Q: What is the target, and where does the binder sit on it?

A: It is a bacterial DNA-binding transcriptional regulator of the ArsR family. The site is mostly helical, and the 63-residue minibinder lays two helices against it. All structures and outcomes here are computer predictions of binding, not measurements.

Q: The target sequence is: MRRDVFQAIADPTRREILNMIATQSLNLNTVAGNFEISRPAISKHIKILMECGLINIKQQGRERICEARLEKLNEVAEWIEQYKVFWTSKLDALETFLAKDAEESITSQSPSTPIVKSAKIKTKSKNQ

The starting binder is: SAEEFRRYLLRLKAEFDEILRRIKVLLDNAEAAGKPDDAREYRDMYAFLGFEREVVALLIEAQ

Folding the sequences together gives this model.
Amino acid sequence: MRRDVFQAIADPTRREILNMIATQSLNLNTVAGNFEISRPAISKHIKILMECGLINIKQQGRERICEARLEKLNEVAEWIEQYKVFWTSKLDALETFLAKDAEESITSQSPSTPIVKSAKIKTKSKNQ
Amino acid sequence: SAEEFRRYLLRLKAEFDEILRRIKVLLDNAEAAGKPDDAREYRDMYAFLGFEREVVALLIEAQ
């Protein structure tokens, strides 16, 4: 059964497994031995990664070798790019709104809200 | 090419780094202003976008 790649990488343990074998193949027992969780829990994570095609396990001599097959992650890159564009636009709009709100509070002295000096908080104390 | 894709991923990661810095400023300002609903929203945004950056970092390591 094929699993969704996005769902498979949402779990931090599965990302750690992939990170461990991203640049090298490792014996299956070595991979499992690096985690403090139960062997059945590790086996479940490995099964999920195999089912979505993110890892292969091959017999090599006496050992079972885990290797990463991360080509399927490439399909996420376009989605991540569009998400970045969306959040950049949202942050631009929000920052502009907050700057105008702070300016209006200072210049208009509106009695409808308590005055907070947002400009002192905003940017001059922060280095990017 | 593989080199071009890796450079694209590095750019993408750098852009997420900037987005996260900007959200952190918003979060810090909301906490200082005593706006807990805004702060909660910005923390949720930060956590979700942090996951997205971690995926890009994994892709870079896979190249």
């Amino acid at each position: 059964m094929r699993r969704d790649v996005f769902q498979a990488i949402a779990d931090p343990t599965r990302r750690e497994i992939l990170n461990m074998i991203a640049t090298q193949s490792l014996n299956l027992n070595t991979v499992a031995g690096n985690f403090e969780i139960s062997r059945p829990a590790i086996s479940k994570h490995i099964k999920i990664l195999m089912e979505c095609g993110l890892i292969n396990i091959k017999q090599q001599g006496r050992e079972r070798i885990c290797e990463a097959r991360l080509e399927k992650l490439n399909e996420v890159a376009e989605w991540i790019e569009q998400y970045k564009v969306f959040w950049t636009s949202k942050l631009d709009a929000l920052e502009t709104f907050l700057a105008k709100d702070a300016e209006e509070s200072i210049t208009s002295q509106s009695p409808s809200t308590p005055i907070v000096k947002s400009a002192k908080i905003k940017t001059k104390s922060k280095n990017q | 090419s593989a080199e071009e894709f890796r450079r694209y991923l590095l750019r993408l990661k750098a852009e997420f780094d900037e987005i996260l810095r900007r959200i952190k400023v918003l979060l810090d300002n909301a906490e200082a202003a005593g706006k807990p609903d805004d702060a909660r929203e910005y923390r949720d945004m930060y956590a979700f976008l942090g996951f997205e950056r971690e995926v890009v970092a994994l892709l870079i390591e896979a190249q």

Each variant changes the best binder so far, the parent. What does Phe5Asn/Leu26Tyr do?

A: It ranks about level with the parent. Phe5 rests against target Asn74 and Ala77, whereas Asn5 has no stable contact. Tyr26 keeps the leucine's contact with target Leu94, reaches Leu98 and hydrogen-bonds to Glu95. A loss at one end of the first helix may offset a gain at the other. Neither change is kept.

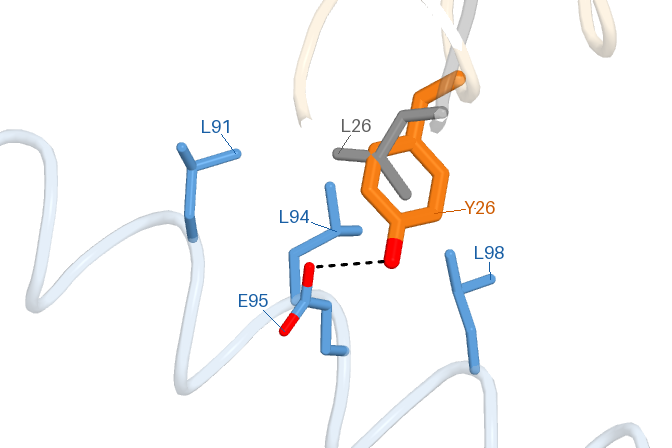
Leu26Tyr near target Leu94, Glu95 and Leu98, with the old side chain gray, the new one orange and target residues blue. Here and below, any dashes link polar atoms that lie close in one sampled model; the text follows the consensus of the predictions, so the two can differ.

Q: How about Phe48Tyr, on the second helix?

A: The ranking hardly moves, so the parent stays. Phe48 has no lasting partner, while Tyr48 meets target Trp87. That added aromatic contact brings no evident advantage.

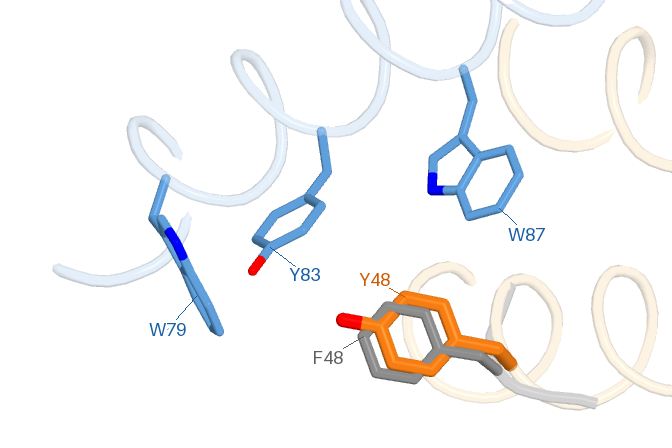
Phe48Tyr beside target Trp79, Tyr83 and Trp87.

Q: And Val25Ala/Val55Ile?

A: It comes out about even and is not carried forward. Position 25 has no steady hold on the target with either residue. Ile55, a carbon larger than valine, keeps target Ile9 and Ile80 and adds Phe6, so this hydrophobic patch appears to have room for it.

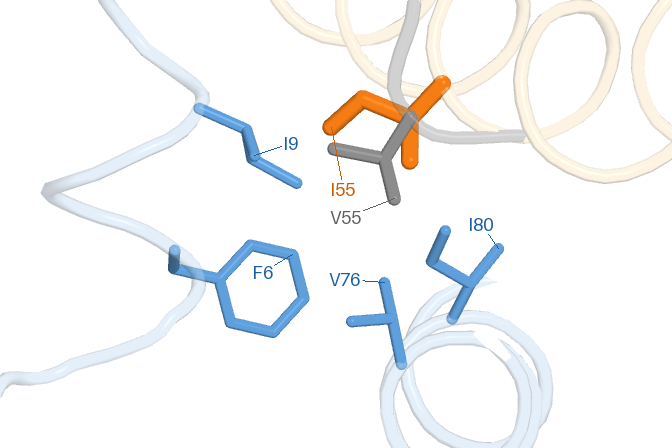
Val55Ile among target Phe6, Ile9, Val76 and Ile80.

Q: What happens with Glu15Met/Arg22Ser?

A: This is a poorer predicted binder. In the parent, Glu15 forms a salt bridge with target Lys84, and Arg22 pairs with target Asp92 and Glu95 while touching Leu91. Neutral replacements cannot keep those charge pairs, which may explain the drop. The variant's placement is too uncertain to describe new contacts, and neither change can be singled out.

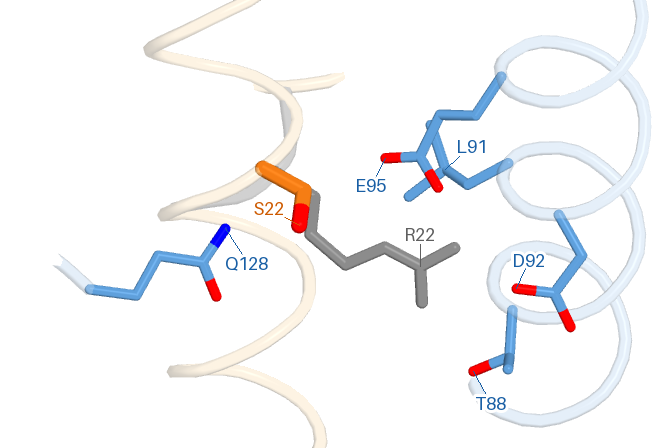
Arg22Ser, with the variant laid onto the parent's pose, near target Leu91, Asp92 and Glu95.

Q: Where does Arg11Lys/Glu52Trp land?

A: It ranks much like the parent, which is retained. Neither residue at 11 engages the target steadily. Glu52 lies against target Tyr83, while Trp52 meets Ile9, Trp79 and Ile80 instead, and binder Phe5 loses target Asn74. The exchange seems roughly neutral.

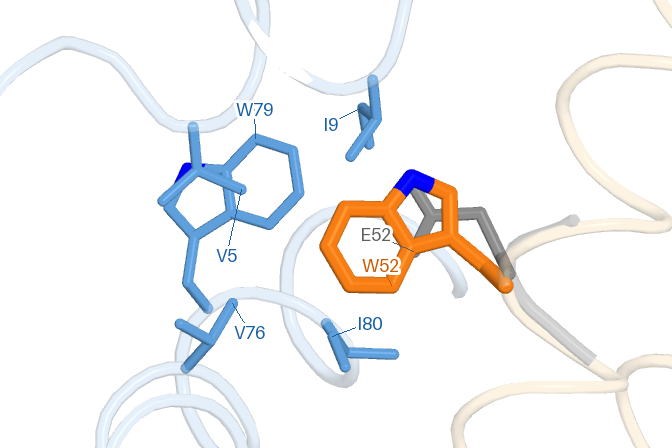
Glu52Trp, with the old binder laid onto the new pose, near target Ile9, Trp79 and Ile80.

Q: What about Leu49Ala?

A: It ranks far higher and becomes the parent. Position 49, on the second helix, touches target Trp87 as either leucine or alanine. The difference lies on the first helix, where binder Phe16 now reaches target Tyr83 and Trp87, and binder Ile19 also reaches Trp87. Leucine probably crowds the large indole ring, and trimming it lets the neighbours close in.

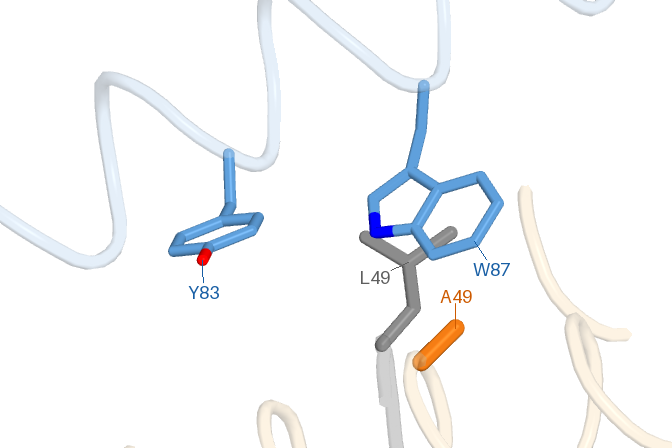
Leu49Ala next to target Tyr83 and Trp87.

Q: How does Ile19Tyr fare?

A: It comes out far behind in the prediction. Ile19 sits among target Lys84, Trp87 and Leu91. Tyr19 hydrogen-bonds to the target's Thr88 and Lys84 backbone but gives up Trp87 and Leu91. The new polar bonds apparently cannot replace a compact hydrophobic fit.

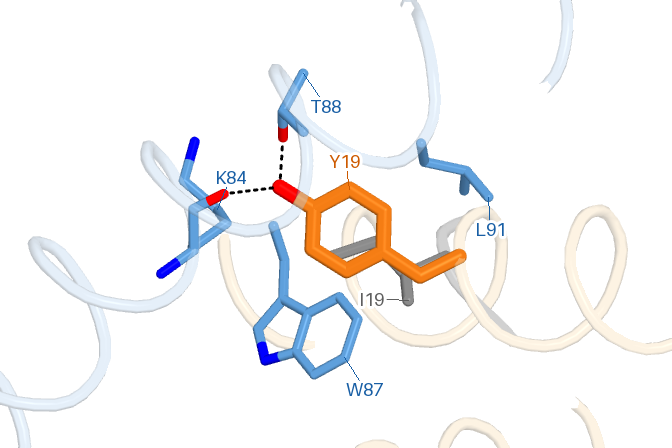
Ile19Tyr with target Lys84, Trp87, Thr88 and Leu91.

Q: And Arg22Tyr/Leu59Gln?

A: That variant ranks lower. Tyr22 still touches target Leu91 but lacks arginine's salt bridges to Asp92 and Glu95. Leu59 covers target Leu73, Val76 and Ala77, whereas the polar Gln59 retains only Leu73. Either the lost charge or the thinner packing could be responsible.

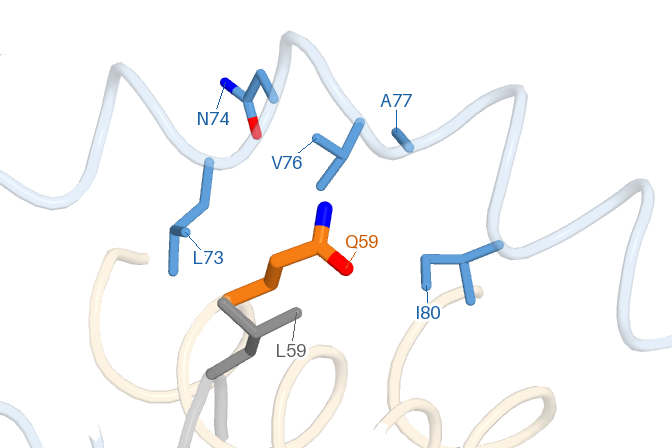
Leu59Gln facing target Leu73, Val76 and Ala77.

Q: What comes of Leu12His/Glu52Ser?

A: A far poorer predicted binder. His12 gains a hydrogen bond to target Lys84 but loses leucine's contact with Ile80. In this parent, Glu52 touches target Ile80 and Tyr83 and hydrogen-bonds to Trp87; the short serine keeps only Ile80. Binder Phe16 and Ala49 also lose Trp87, suggesting that the pair loosens the fit around that ring.

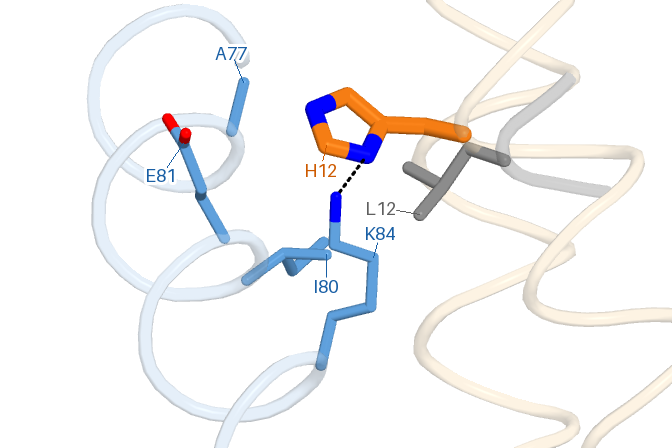
Leu12His near target Ile80, Glu81 and Lys84.

Q: How does Tyr8Val/Leu26Met compare?

A: It ranks about the same, leaving the parent in place. Val8 cannot make tyrosine's hydrogen bond to target Glu81. Met26 settles against target Leu91, Leu94 and Leu98, which Leu26 only grazes. The effects may cancel, or both may be small.

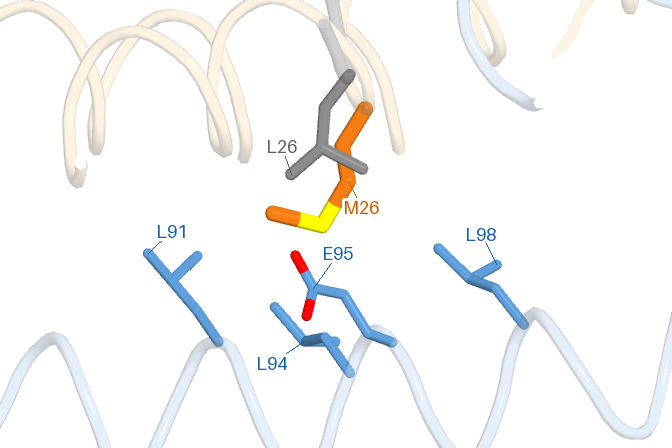
Leu26Met alongside target Leu91, Leu94 and Leu98.

Q: What does Leu26Trp/Leu59Tyr give?

A: It ranks worse. Trp26 lies more fully than leucine against the target, at Leu94, Glu95 and Leu98. Tyr59 gains a hydrogen bond to target Asn74 but leaves Val76. Meanwhile binder Phe5, Leu12 and Phe16 lose target Asn74, Glu81 and Tyr83, respectively, so the added bulk may disturb the first helix's seating.

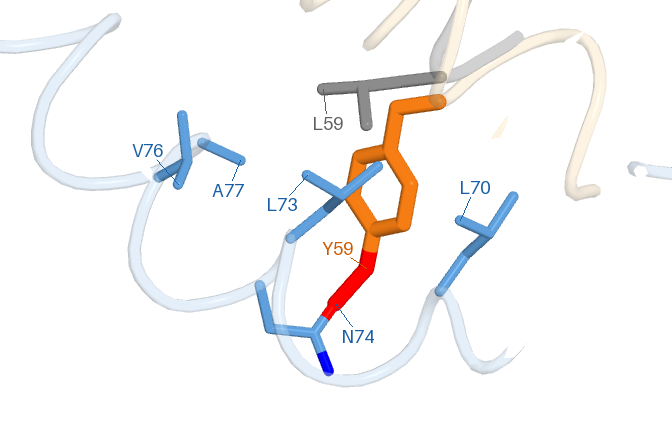
Leu59Tyr by target Leu73, Asn74, Val76 and Ala77.

Q: And Leu58Phe/Leu59Met?

A: This is a better predicted binder, and both changes are kept. Leu58 touches target Leu18 and Asn19; the broader Phe58 extends to Ile9, Arg15 and Leu73 as well. Met59 preserves leucine's contacts with target Leu73, Val76 and Ala77, and binder Val55 picks up target Phe6. Fuller nonpolar coverage plausibly helps, though the credit belongs to the pair.

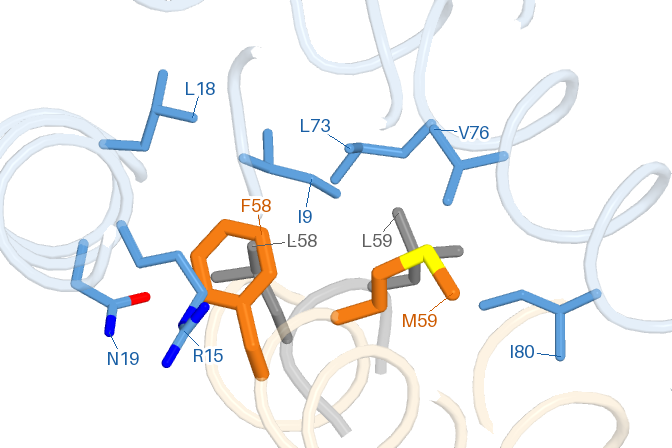
Leu58Phe/Leu59Met amid target Ile9, Arg15, Leu18, Asn19, Leu73 and Val76.

Q: Where does Leu26Phe/Met59Trp rank?

A: Far lower than the parent. Phe26 firms up marginal contacts with target Leu91, Leu94, Glu95 and Leu98, and Trp59 adds target Asn74 to methionine's partners. However, binder Phe5 loses Asn74, and binder Val55 and Phe58 lose target Phe6 and Ile9, respectively. The rings may make their own contacts at the expense of the surrounding fit.

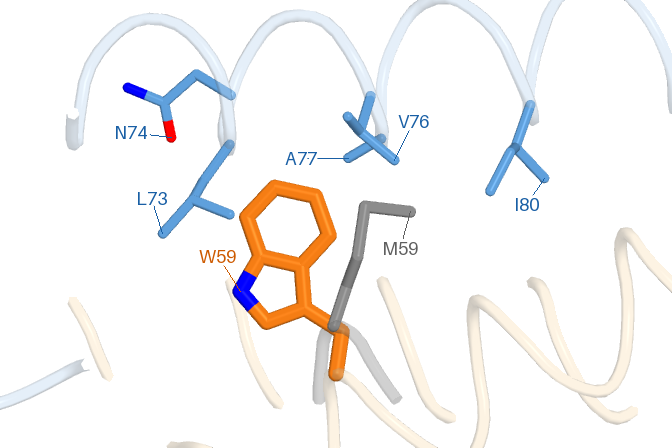
Met59Trp opposite target Leu73, Asn74, Val76 and Ala77.

Q: What about Tyr8Arg/Phe48Glu?

A: The prediction is essentially a tie, and the parent stands. Arg8 replaces a hydrogen bond to target Glu81 with a salt bridge. Phe48 by now touches target Tyr83 and Trp87, and Glu48 keeps only the latter. Both positions seem tolerant, although opposing effects could be hidden.

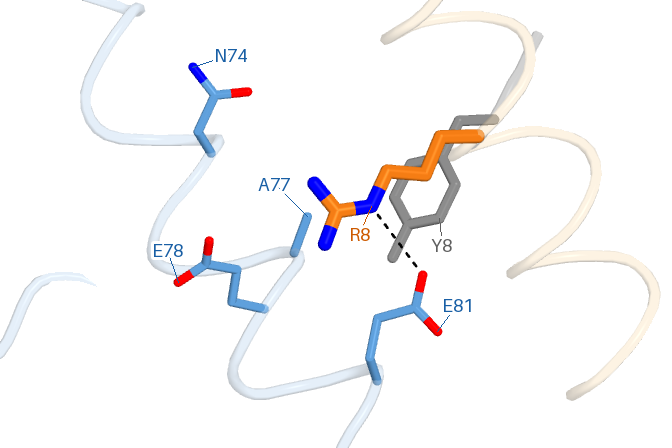
Tyr8Arg near target Ala77, Glu78 and Glu81.

Q: How does Val55Ile/Ala62Val do?

A: It comes out ahead in the prediction and is the new parent. Ile55 adds target Arg15 to valine's contacts with Phe6, Ile9 and Ile80. Near the end of the second helix, Val62 nestles against target Asn19, Ala22 and Leu70, which alanine only brushes. Val55Ile makes little difference alongside Val25Ala, which hints at a role for Val62, but the parents differ and neither change appears alone.

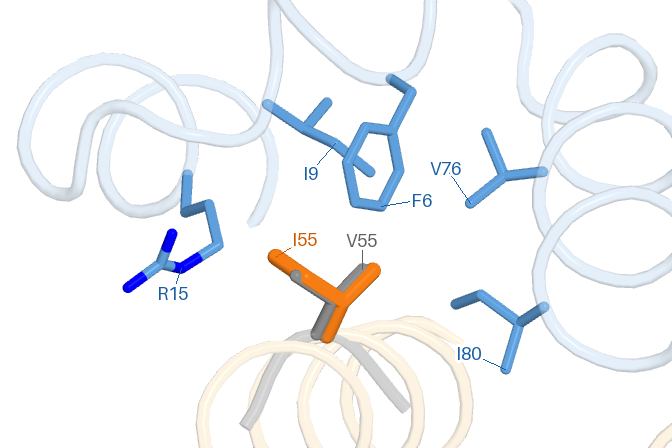
Val55Ile with target Phe6, Ile9, Arg15 and Ile80.

Q: And Glu52Trp/Met59Val?

A: It ranks far worse. Trp52 spreads over target Phe6, Trp79, Ile80 and Tyr83 but forfeits glutamate's hydrogen bond to Trp87, and binder Phe16 loses that ring too. Val59 reaches target Leu73 but no longer Val76 or Ala77. Since Glu52Trp is tolerated in an earlier variant, the cost may come from shortening 59, from the altered surroundings of Trp87, or both.

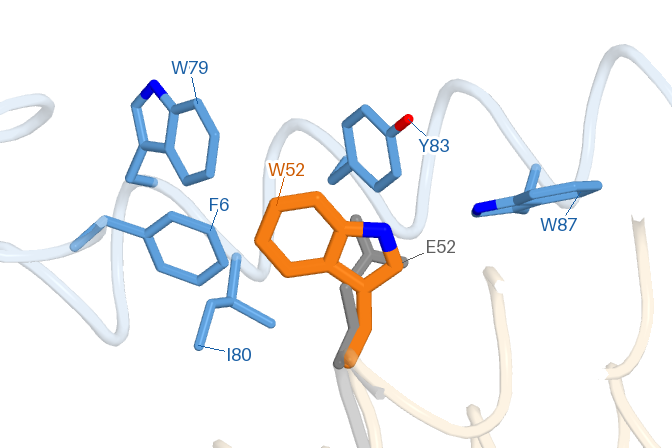
Glu52Trp among target Phe6, Trp79, Ile80, Tyr83 and Trp87.

Q: What is the result of Leu12Trp/Gln63Asp?

A: It falls behind in the prediction. Leu12 lies against target Ile80 and Lys84. Trp12 leaves Lys84, reaches Ala77 and hydrogen-bonds to target Glu81, while binder Tyr8 loses its own bond to that glutamate. At the binder's tip, Gln63 skims target Leu73 and Asp63 has no stable partner. Crowding at 12 is plausible, but the added charge could also matter.

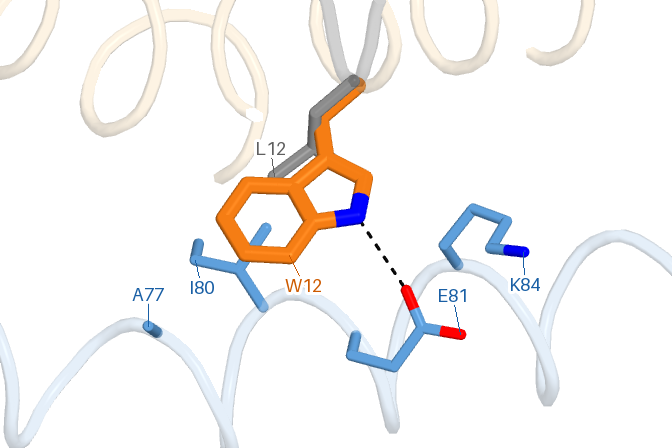
Leu12Trp beside target Ala77, Ile80, Glu81 and Lys84.

Q: How about Arg22His/Phe58Asp?

A: It is a much poorer predicted binder. His22 hydrogen-bonds to target Glu95 in place of arginine's salt bridges. Asp58 forms a salt bridge with target Arg15 but drops phenylalanine's contacts with Leu18 and Asn19, and binder Glu54 loses its bridge to Arg15. The new charge pair seems merely to replace an existing one while packing is sacrificed.

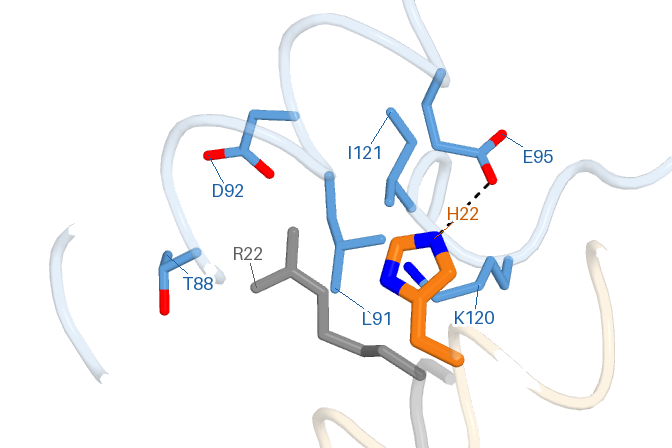
Arg22His near target Leu91, Asp92 and Glu95.

Q: Which design ranks best overall?

A: The one carrying Leu49Ala/Val55Ile/Leu58Phe/Leu59Met/Ala62Val. It ranks far above the start, and its interface is predicted with confidence.

Its sequence is: SAEEFRRYLLRLKAEFDEILRRIKVLLDNAEAAGKPDDAREYRDMYAFAGFEREIVAFMIEVQ

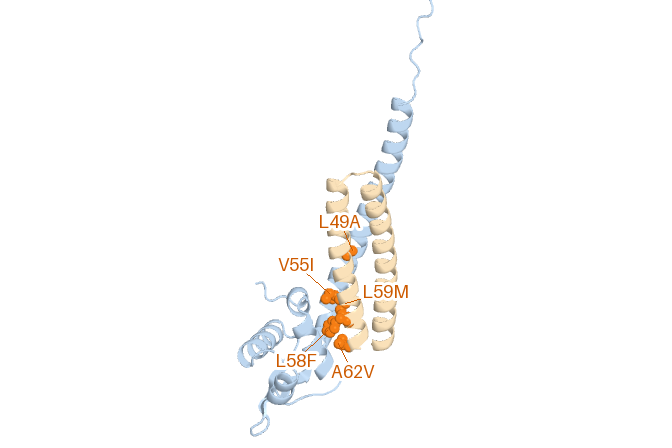
The whole final complex, with the target pale blue, the binder pale orange and side chains that differ from the start as orange spheres.

Q: What does this target want from a binder?

A: The predictions favor a close hydrophobic fit around target Trp87, with a small alanine at binder position 49 and binder Phe16 and Ile19 against the ring. Positions 49 and 19 give the clearest evidence, since each is changed alone. Along the second helix, they favor nonpolar Ile55, Phe58 and Val62 over the target surface around Ile9, Leu18 and Ala22, and leucine or methionine at 59 to span target Leu73, Val76 and Ala77.

Around that core, the best design keeps Leu12 on target Ile80 and matches polar partners: binder Glu15 with target Lys84, binder Arg22 with target Asp92 and Glu95, binder Glu52 with target Trp87, and binder Glu54 with target Arg15. Binder positions 8, 26 and 48 appear more forgiving.

The predictions disfavor leucine at 49 and tyrosine at 19. Less certainly, because the changes come in pairs, they disfavor removing the charge at 22, placing a ring at 12 or an acid at 58, and making 59 polar, shorter or aromatic. They tend to reward an added contact only when the surrounding fit survives.